# Reading an Oily Helix with Charged Edges: A Nanobody Against a PucR Family Regulator

The target is a PucR family transcriptional regulator from *Limosilactobacillus reuteri*, or possibly one domain of it. The binder is a nanobody, a single antibody domain that reaches its target mainly through three loops, CDR1 to CDR3. Residues are numbered sequentially along each chain, not by an antibody scheme.

Target sequence: MLKRKDGKELIDTICEFIKCNMSVNQTAHNLFVHRNTLNNRLLRIKKLFELDPKNTEDLFQLFIGYISFYYRQTL

Starting nanobody: QVQLQESGGGLVQAGGSLTLSCAVSGLTSSVLAVGWFRQAPGKEREFVAAIIIEDGDTYYTDSVKGRFTISRDNAKNTVFLQMNSLKPEDTAVYYCAAILRKNPFKRNRDKRNLYWGQGTQVTVSS

This is the structural model for those sequences.
């Protein structure tokens, strides 16, 4: 279960990471955070969902799952 | 249980267009989304576009936005990727993938809910 504030941060990270073709440096740049901050967020996602965002299949599943679940909650 | 077959690949000149098709069969009512990915030689497979089956919402990687359009037919058994203004860097094997609704008893094994087609080659000559 995700809290409102934590969920937005994680979904923004997932969405940007897939758009940046899984580039840590480009994603961190686009999110205006340091690389270490981004890596910590990616580790938190992996820990929370037992899906590794650095794996293409897992990232796609995270992306689709979050959009379908979280986006519908906010609309 | 879900089977995917891509078609429509080929050789095309830069600036040209192609339409890829992904025929989805099997447990089609369980499909949450269909996506297109591509893999150039020596590179990792990358996301291209996705469509959510229930509501038709679409998503694209930045490099194809405005040039590629993902869509589906009325029966929702075929997903298309219209590729316009093709560039040599679009050369790749294109794969469609389907993600199924998550089984609540298989949370740690969600990878079995993702199915891939065999791929279709797109070659864009300059």
């Amino acid at each position: 279960m995700l809290k409102r504030k934590d969920g937005k941060e994680l979904i923004d990270t997932i969405c940007e990471f897939i758009k940046c073709n899984m580039s840590v440096n480009q994603t961190a740049h686009n999110l205006f955070v340091h690389r270490n901050t981004l890596n910590n967020r990616l580790l938190r996602i992996k820990k929370l969902f037992e899906l590794d965002p650095k794996n293409t299949e897992d990232l796609f599943q995270l992306f689709i799952g979050y959009i379908s679940f979280y986006y519908r909650q906010t609309l | 249980q879900v089977q995917l077959q891509e078609s429509g690949g080929g050789l095309v000149q830069a600036g040209g267009s192609l339409t890829l098709s992904c025929a989805v069969s099997g447990l089609t009512s369980s499909v949450l989304a269909v996506g297109w990915f591509r893999q150039a030689p020596g590179k990792e497979r990358e996301f291209v576009a996705a469509i959510i089956i229930e509501d038709g919402d679409t998503y694209y990687t930045d490099s194809v936005k405005g040039r590629f359009t993902i869509s589906r037919d009325n029966a929702k058994n075929t997903v298309f990727l219209q590729m316009n203004s093709l560039k040599p860097e679009d050369t790749a094997v294109y794969y469609c993938a389907a993600i199924l609704r998550k089984n609540p008893f298989k949370r740690n094994r969600d990878k079995r809910n993702l199915y891939w087609g065999q791929g279709t080659q797109v070659t864009v000559s300059s």

The site poses a mixed chemical problem. Target helices present a greasy surface built from F60, F63, I64, I67 and F69, which rewards water-shy side chains that fit it. Around it sit acids (E16, E50, E57, D58), bases (K19, R72) and the polar Q61, whose charges and hydrogen bonds also need answering. The starting nanobody sets L32, A33, A50, Y59, I99 and L114 against the greasy part, while E46, T61 and W116 make hydrogen bonds near the rim.

The structures here are models, and every outcome comes from comparing the interface scores a structure predictor gives them; nothing was measured, and whether any of these designs binds is unknown. Each variant is built on the incumbent, the best design so far.

## R107K

Binder residue R107 sits in CDR3, where it only grazes the target's E50. The mutation to lysine is predicted to be tolerated, with no real change in score, so the incumbent stays. K107 makes the same light contact with E50. Both side chains are long and positively charged, which probably explains why the swap matters so little.

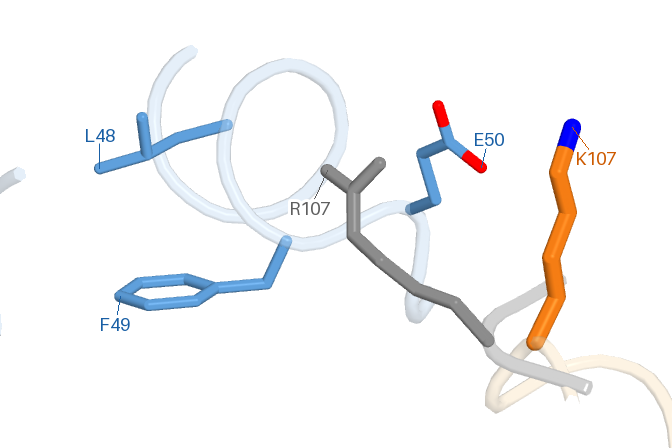
Close-up of R107K, with the old side chain in gray, the new one in orange and target residues L48, F49 and E50 in blue. In every panel, a dashed line is a polar contact in that particular model; a bond that most other predictions lack is treated as absent in the text.

## D110S

D110, also in CDR3, has no lasting contact with the target. Replacing this acid with a small, neutral serine leaves the variant level with the incumbent, which is kept. S110 finds no steady partner either. A side chain that touches nothing before or after the change likely has little direct say in the interface.

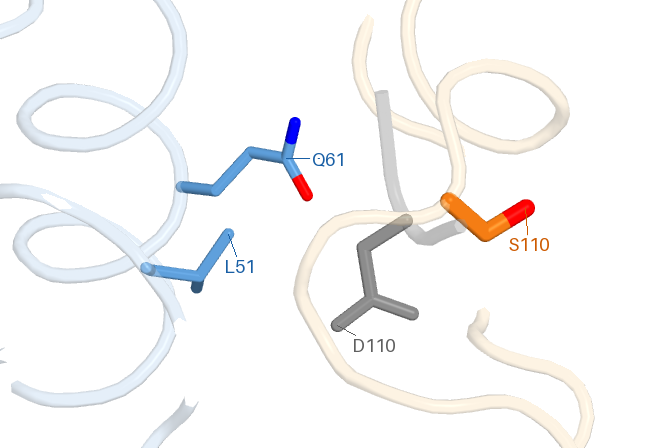
Close-up of D110S, with target residues L51 and Q61.

## I99L + D110S

I99 is a central CDR3 contact, resting against the target's F60, Q61 and I64. Here it becomes leucine, together with the D110S mutation just described. In silico, the pair performs about as well as the incumbent and does not replace it. L99 keeps Q61 and I64 but no longer packs against F60, while D62 of the binder gains a contact with K19. Leucine and isoleucine are equally greasy and alike in size, so the patch probably accepts either.

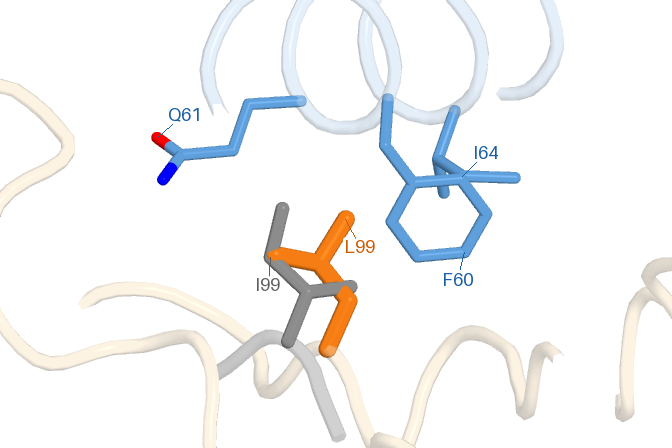
Close-up of I99L, with target residues F60, Q61 and I64.

## I99N

The same isoleucine, still touching F60, Q61 and I64, is now changed to asparagine. This variant is inferior by the score, and I99 remains. The model cannot place N99 with confidence, so its contacts are unknown. The likely problem is polarity: asparagine's amide gains little from greasy neighbors such as F60 and I64.

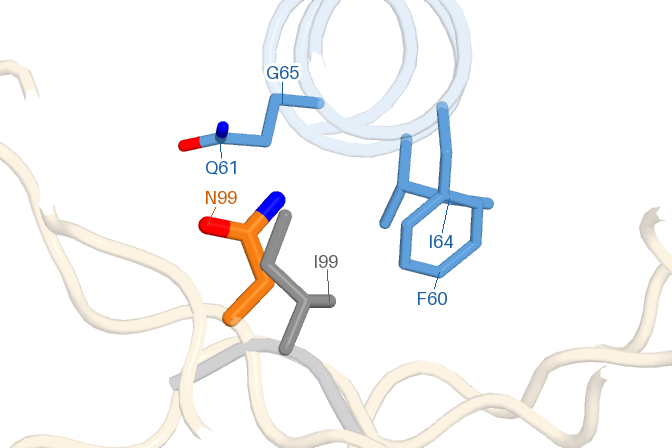
Close-up of I99N, with target residues F60, Q61, I64 and G65.

## Y59M

Y59, in CDR2, lies against F63 and I67 on the target helix. Methionine is also fairly large and greasy, but it has no aromatic ring. The mutation is predicted to be severely damaging, and the incumbent keeps its tyrosine. No dependable position emerges for M59. The loss suggests that bulk and greasiness are not enough here, and that the ring itself matters.

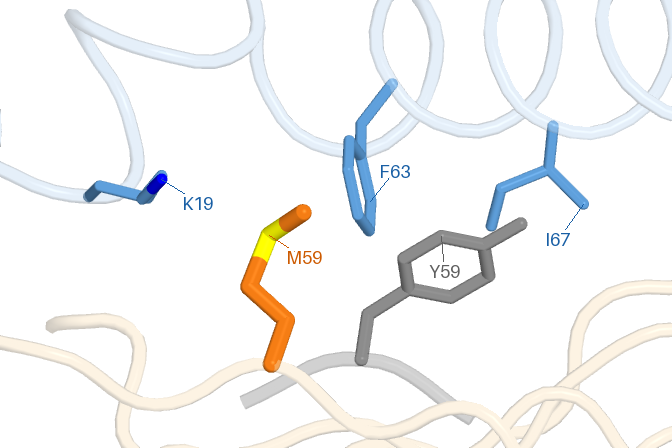
Close-up of Y59M, with target residues K19, F63 and I67.

## I99N + K111T

Asparagine returns at position 99, this time with a second CDR3 mutation, K111T. In the incumbent, I99 covers F60, Q61 and I64, while K111 just brushes Q61. Predicted affinity falls, and neither mutation is kept. Neither new side chain is placed reliably. I99N already lowers the score by itself, so polarity at 99 plausibly accounts for much of this; the part played by K111T cannot be separated.

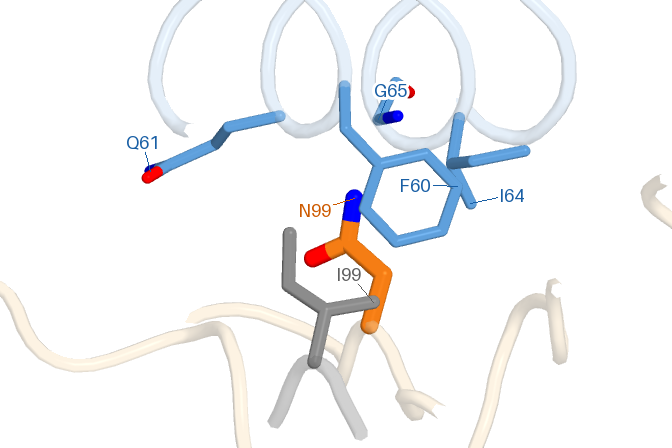
Close-up of I99N from the double variant, with target residues F60, Q61, I64 and G65.

## I52L + Y59K

Both mutations are in CDR2. I52 lightly touches I64, and Y59 packs against F63 and I67. The variant underperforms in silico by a wide margin, so the incumbent is unchanged. The model gives no trustworthy placement for L52 or K59. Lysine, like methionine before it, removes the aromatic ring, and it also brings a charge to a greasy spot. That makes Y59K the likelier culprit, though I52L was not tested alone.

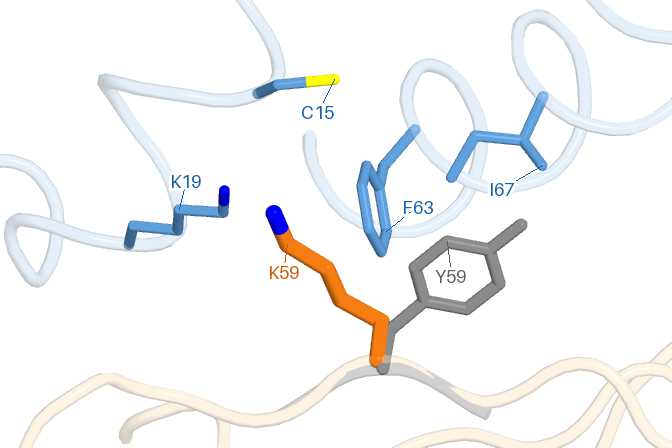
Close-up of Y59K, with the variant laid onto the earlier design's pose and target residues C15, K19, F63 and I67.

## G35N + I99F

G35, in CDR1, sits close enough to F60 to graze it, and I99 holds its usual place against F60, Q61 and I64. The first becomes asparagine and the second phenylalanine. The modelled interaction gets much weaker, and the incumbent stands. Neither new residue settles into a confident position. Both are larger than what they replace, so crowding is a reasonable suspicion, but the two effects cannot be told apart.

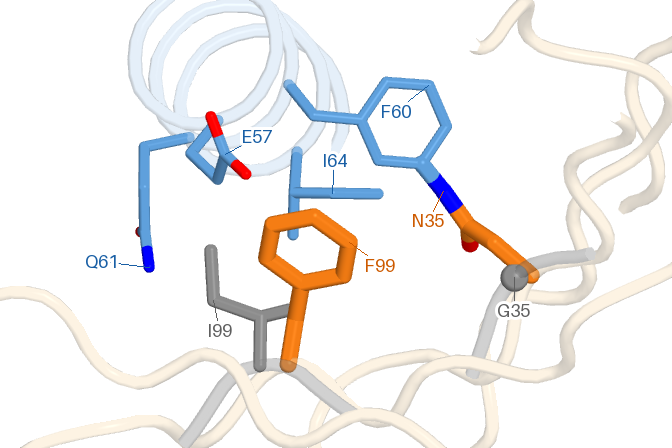
Close-up of I99F and G35N, with target residues E57, F60, Q61 and I64.

## L114Y

L114, near the end of CDR3, packs against E57 and F60. Tyrosine puts a bulkier, aromatic side chain there. This single mutation is far inferior by the score, and leucine stays. Y114 has no dependable modelled position. Its extra size is the simplest explanation, since a ring might otherwise be expected to suit a neighbor like F60.

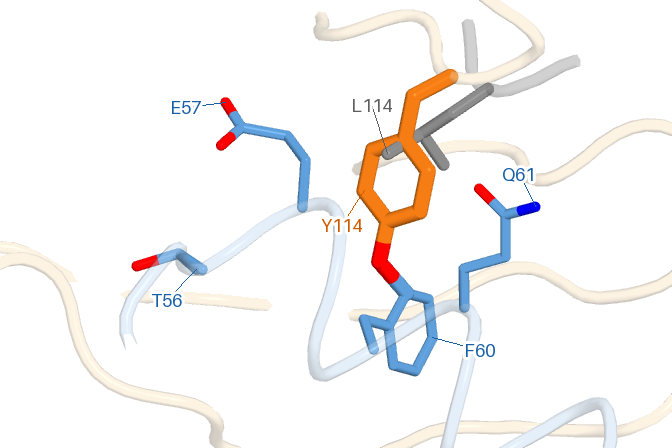
Close-up of L114Y, with target residues T56, E57, F60 and Q61.

## P104V

P104 lies in the middle of CDR3 without a steady target contact. Its replacement by valine is predicted to be advantageous, and the variant becomes the incumbent, so V104 is carried forward. V104 now packs against G65, and the binder's K111 forms a salt bridge with E57. Valine is greasy and lacks proline's rigid ring, so the loop may settle more closely on the helix.

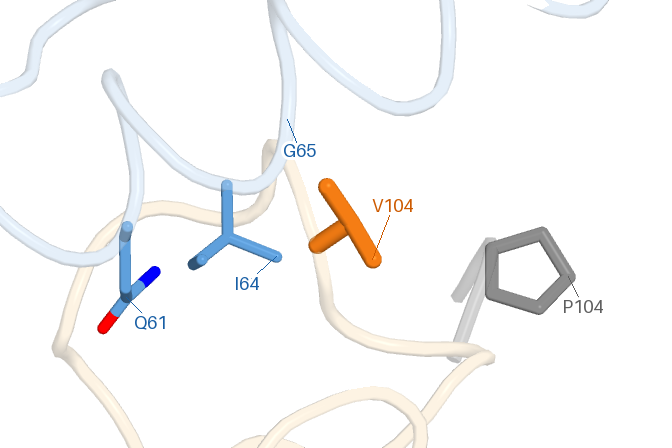
Close-up of P104V, with the old binder laid onto the new pose and target residues Q61, I64 and G65.

## L32I + R107G

In the new incumbent, CDR1 residue L32 packs on I64, and R107 both packs against E50 and forms a salt bridge with it. The mutations are L32I and R107G. Together they are predicted to be strongly damaging, and neither is adopted. I32 keeps only a faint touch on I64, G107 does little more than graze E50, and K111 trades its salt bridge with E57 for one with D58. Glycine has no charge to offer E50, a plausible cost, but L32I may contribute too.

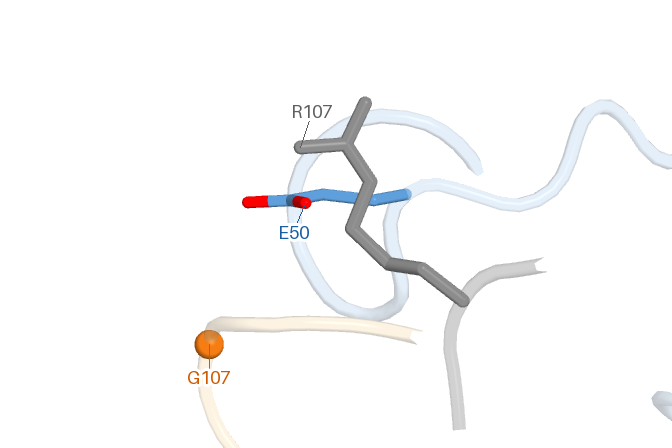
Close-up of R107G, with the old binder laid onto the new pose and target residue E50.

## A50Y + N113S

A50, in CDR2, is a small residue packed against F60. N113, in CDR3, skims Q61. They become tyrosine and serine. Predicted affinity falls sharply, and the incumbent is retained. Neither replacement has a well-defined position. Tyrosine is far larger than alanine and may not fit where A50 sat, although the share due to N113S is unresolved.

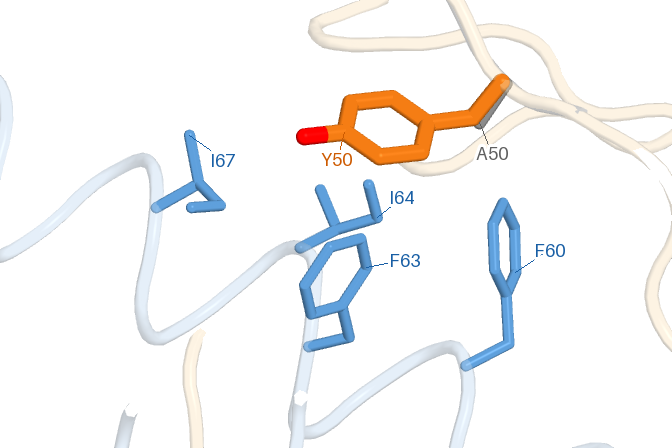
Close-up of A50Y, with target residues F60, F63, I64 and I67.

## D55R + I99L

D55, in CDR2, makes no steady contact, whereas I99 still packs on F60, Q61 and I64. The first switches from acid to base, and the second becomes leucine again. The variant outperforms the incumbent in silico and takes its place, carrying both mutations forward along with V104.

R55 reaches Y71, and L99 covers Q61 and I64. Elsewhere, the backbones of F47 and V104 hydrogen-bond to N21 and Q61, and R107 gains a salt bridge with D58 as K111 loses its own with E57. Leucine at 99 was neutral in its earlier pairing, so D55R is the more likely source of the gain, but it was not tested alone.

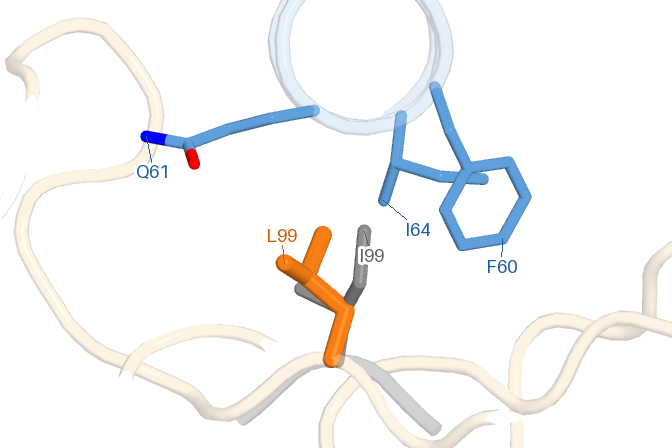
Close-up of I99L, with target residues F60, Q61 and I64.

## R55S + L99V

Both newly adopted positions change again. R55, which packs on Y71, becomes serine, and L99, which packs on Q61 and I64, becomes valine. The variant is inferior by the score, so R55 and L99 stay. S55 touches nothing steadily, V99 packs on F60 and I64, and the F47 backbone hydrogen bond to N21 disappears. Serine is probably too short to replace arginine's reach, though valine's effect is mixed in.

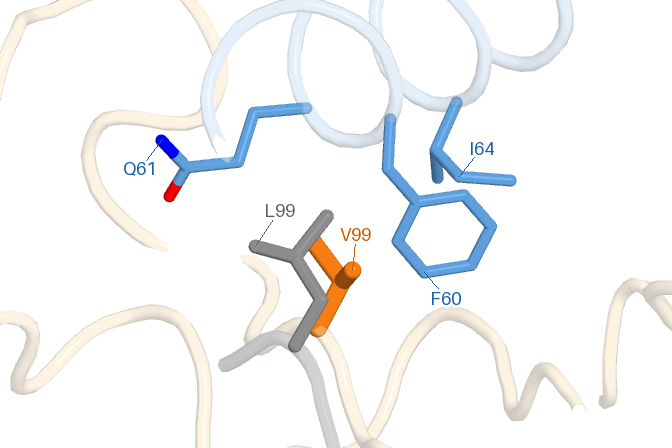
Close-up of L99V, with target residues F60, Q61 and I64.

## E54D + N108R

E54 in CDR2 and N108 in CDR3 both lack steady target contacts. One acid is swapped for a shorter one, and a neutral residue becomes arginine. The modelled interaction gets stronger, and both mutations join the incumbent. D54 still touches nothing, while R108 lightly meets E50, where opposite charges may help.

The contacts do not fully explain the gain. V104 and F105 both lose packing on G65, F105 also loses F49, and R55 now sits near the like-charged R72.

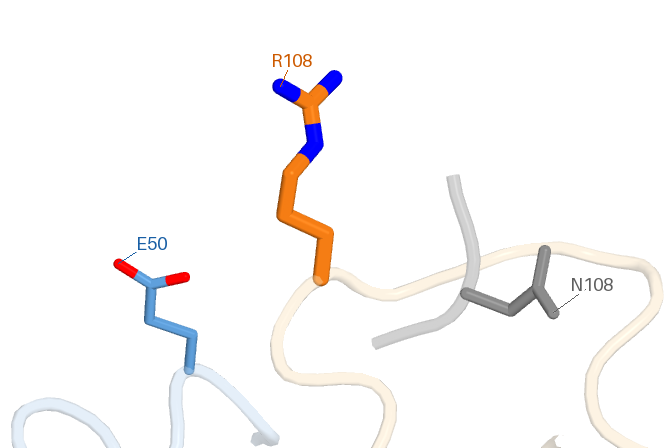
Close-up of N108R, with the old binder laid onto the new pose and target residue E50.

## F105W + L114P

F105 packs on F69, and L114 on E57 and F60. They become tryptophan and proline. The pair is predicted to be damaging, and the incumbent holds. W105 covers G65 as well as F69, and R109 gains a salt bridge with E50. However, P114 keeps only E57, and N113 loses its packing and hydrogen bond with Q61. Less greasy contact with F60 may be part of the cost, but the mutations are not separated.

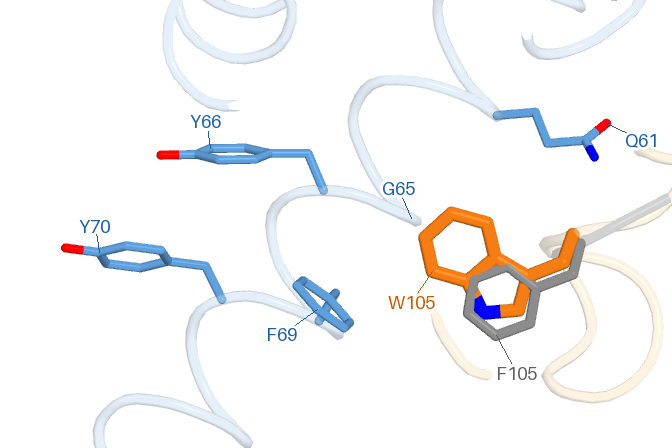
Close-up of F105W, with target residues Q61, G65, Y66, F69 and Y70.

## The final design

The best design carries E54D, D55R, I99L, P104V and N108R, and is far superior to the starting nanobody by the score.

Final nanobody: QVQLQESGGGLVQAGGSLTLSCAVSGLTSSVLAVGWFRQAPGKEREFVAAIIIDRGDTYYTDSVKGRFTISRDNAKNTVFLQMNSLKPEDTAVYYCAALLRKNVFKRRRDKRNLYWGQGTQVTVSS

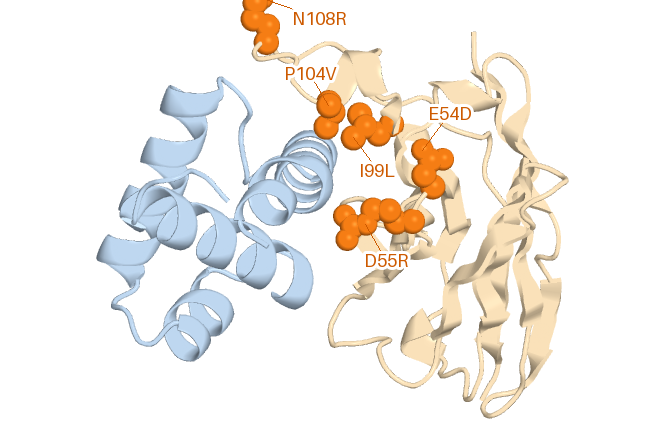
The whole final complex, with the target in pale blue, the binder in pale orange and the side chains that differ from the start shown as orange spheres.

## What this target wants from a binder

The predictions favor a greasy core with a close fit. At 59, they favor tyrosine against F63 and I67; methionine alone was very costly, and lysine did badly in company. At 114, leucine suits E57 and F60, and tyrosine alone was heavily penalized. At 99, leucine or isoleucine serves well beside I64, while asparagine is best avoided. Phenylalanine and valine also fared poorly there, but only alongside other mutations. Small residues look safest at 35 and 50, again on the evidence of paired changes.

In the middle of CDR3, valine at 104 is the clearest single improvement, and in the final model it packs on F69 while its backbone hydrogen-bonds to Q61.

Around the edge, the predictions favor positive charge facing the target's acids. Arginine or lysine works at 107 near E50, and arginine at 108 may help. Arginine at 55 came with a gain, but its closeness to R72 is a reason for caution. Polar contacts deserve protection too, notably N113 with Q61 and W116 with E57. What to avoid is polarity in the greasy center, oversized side chains where the fit is close, and the loss of the ring at 59.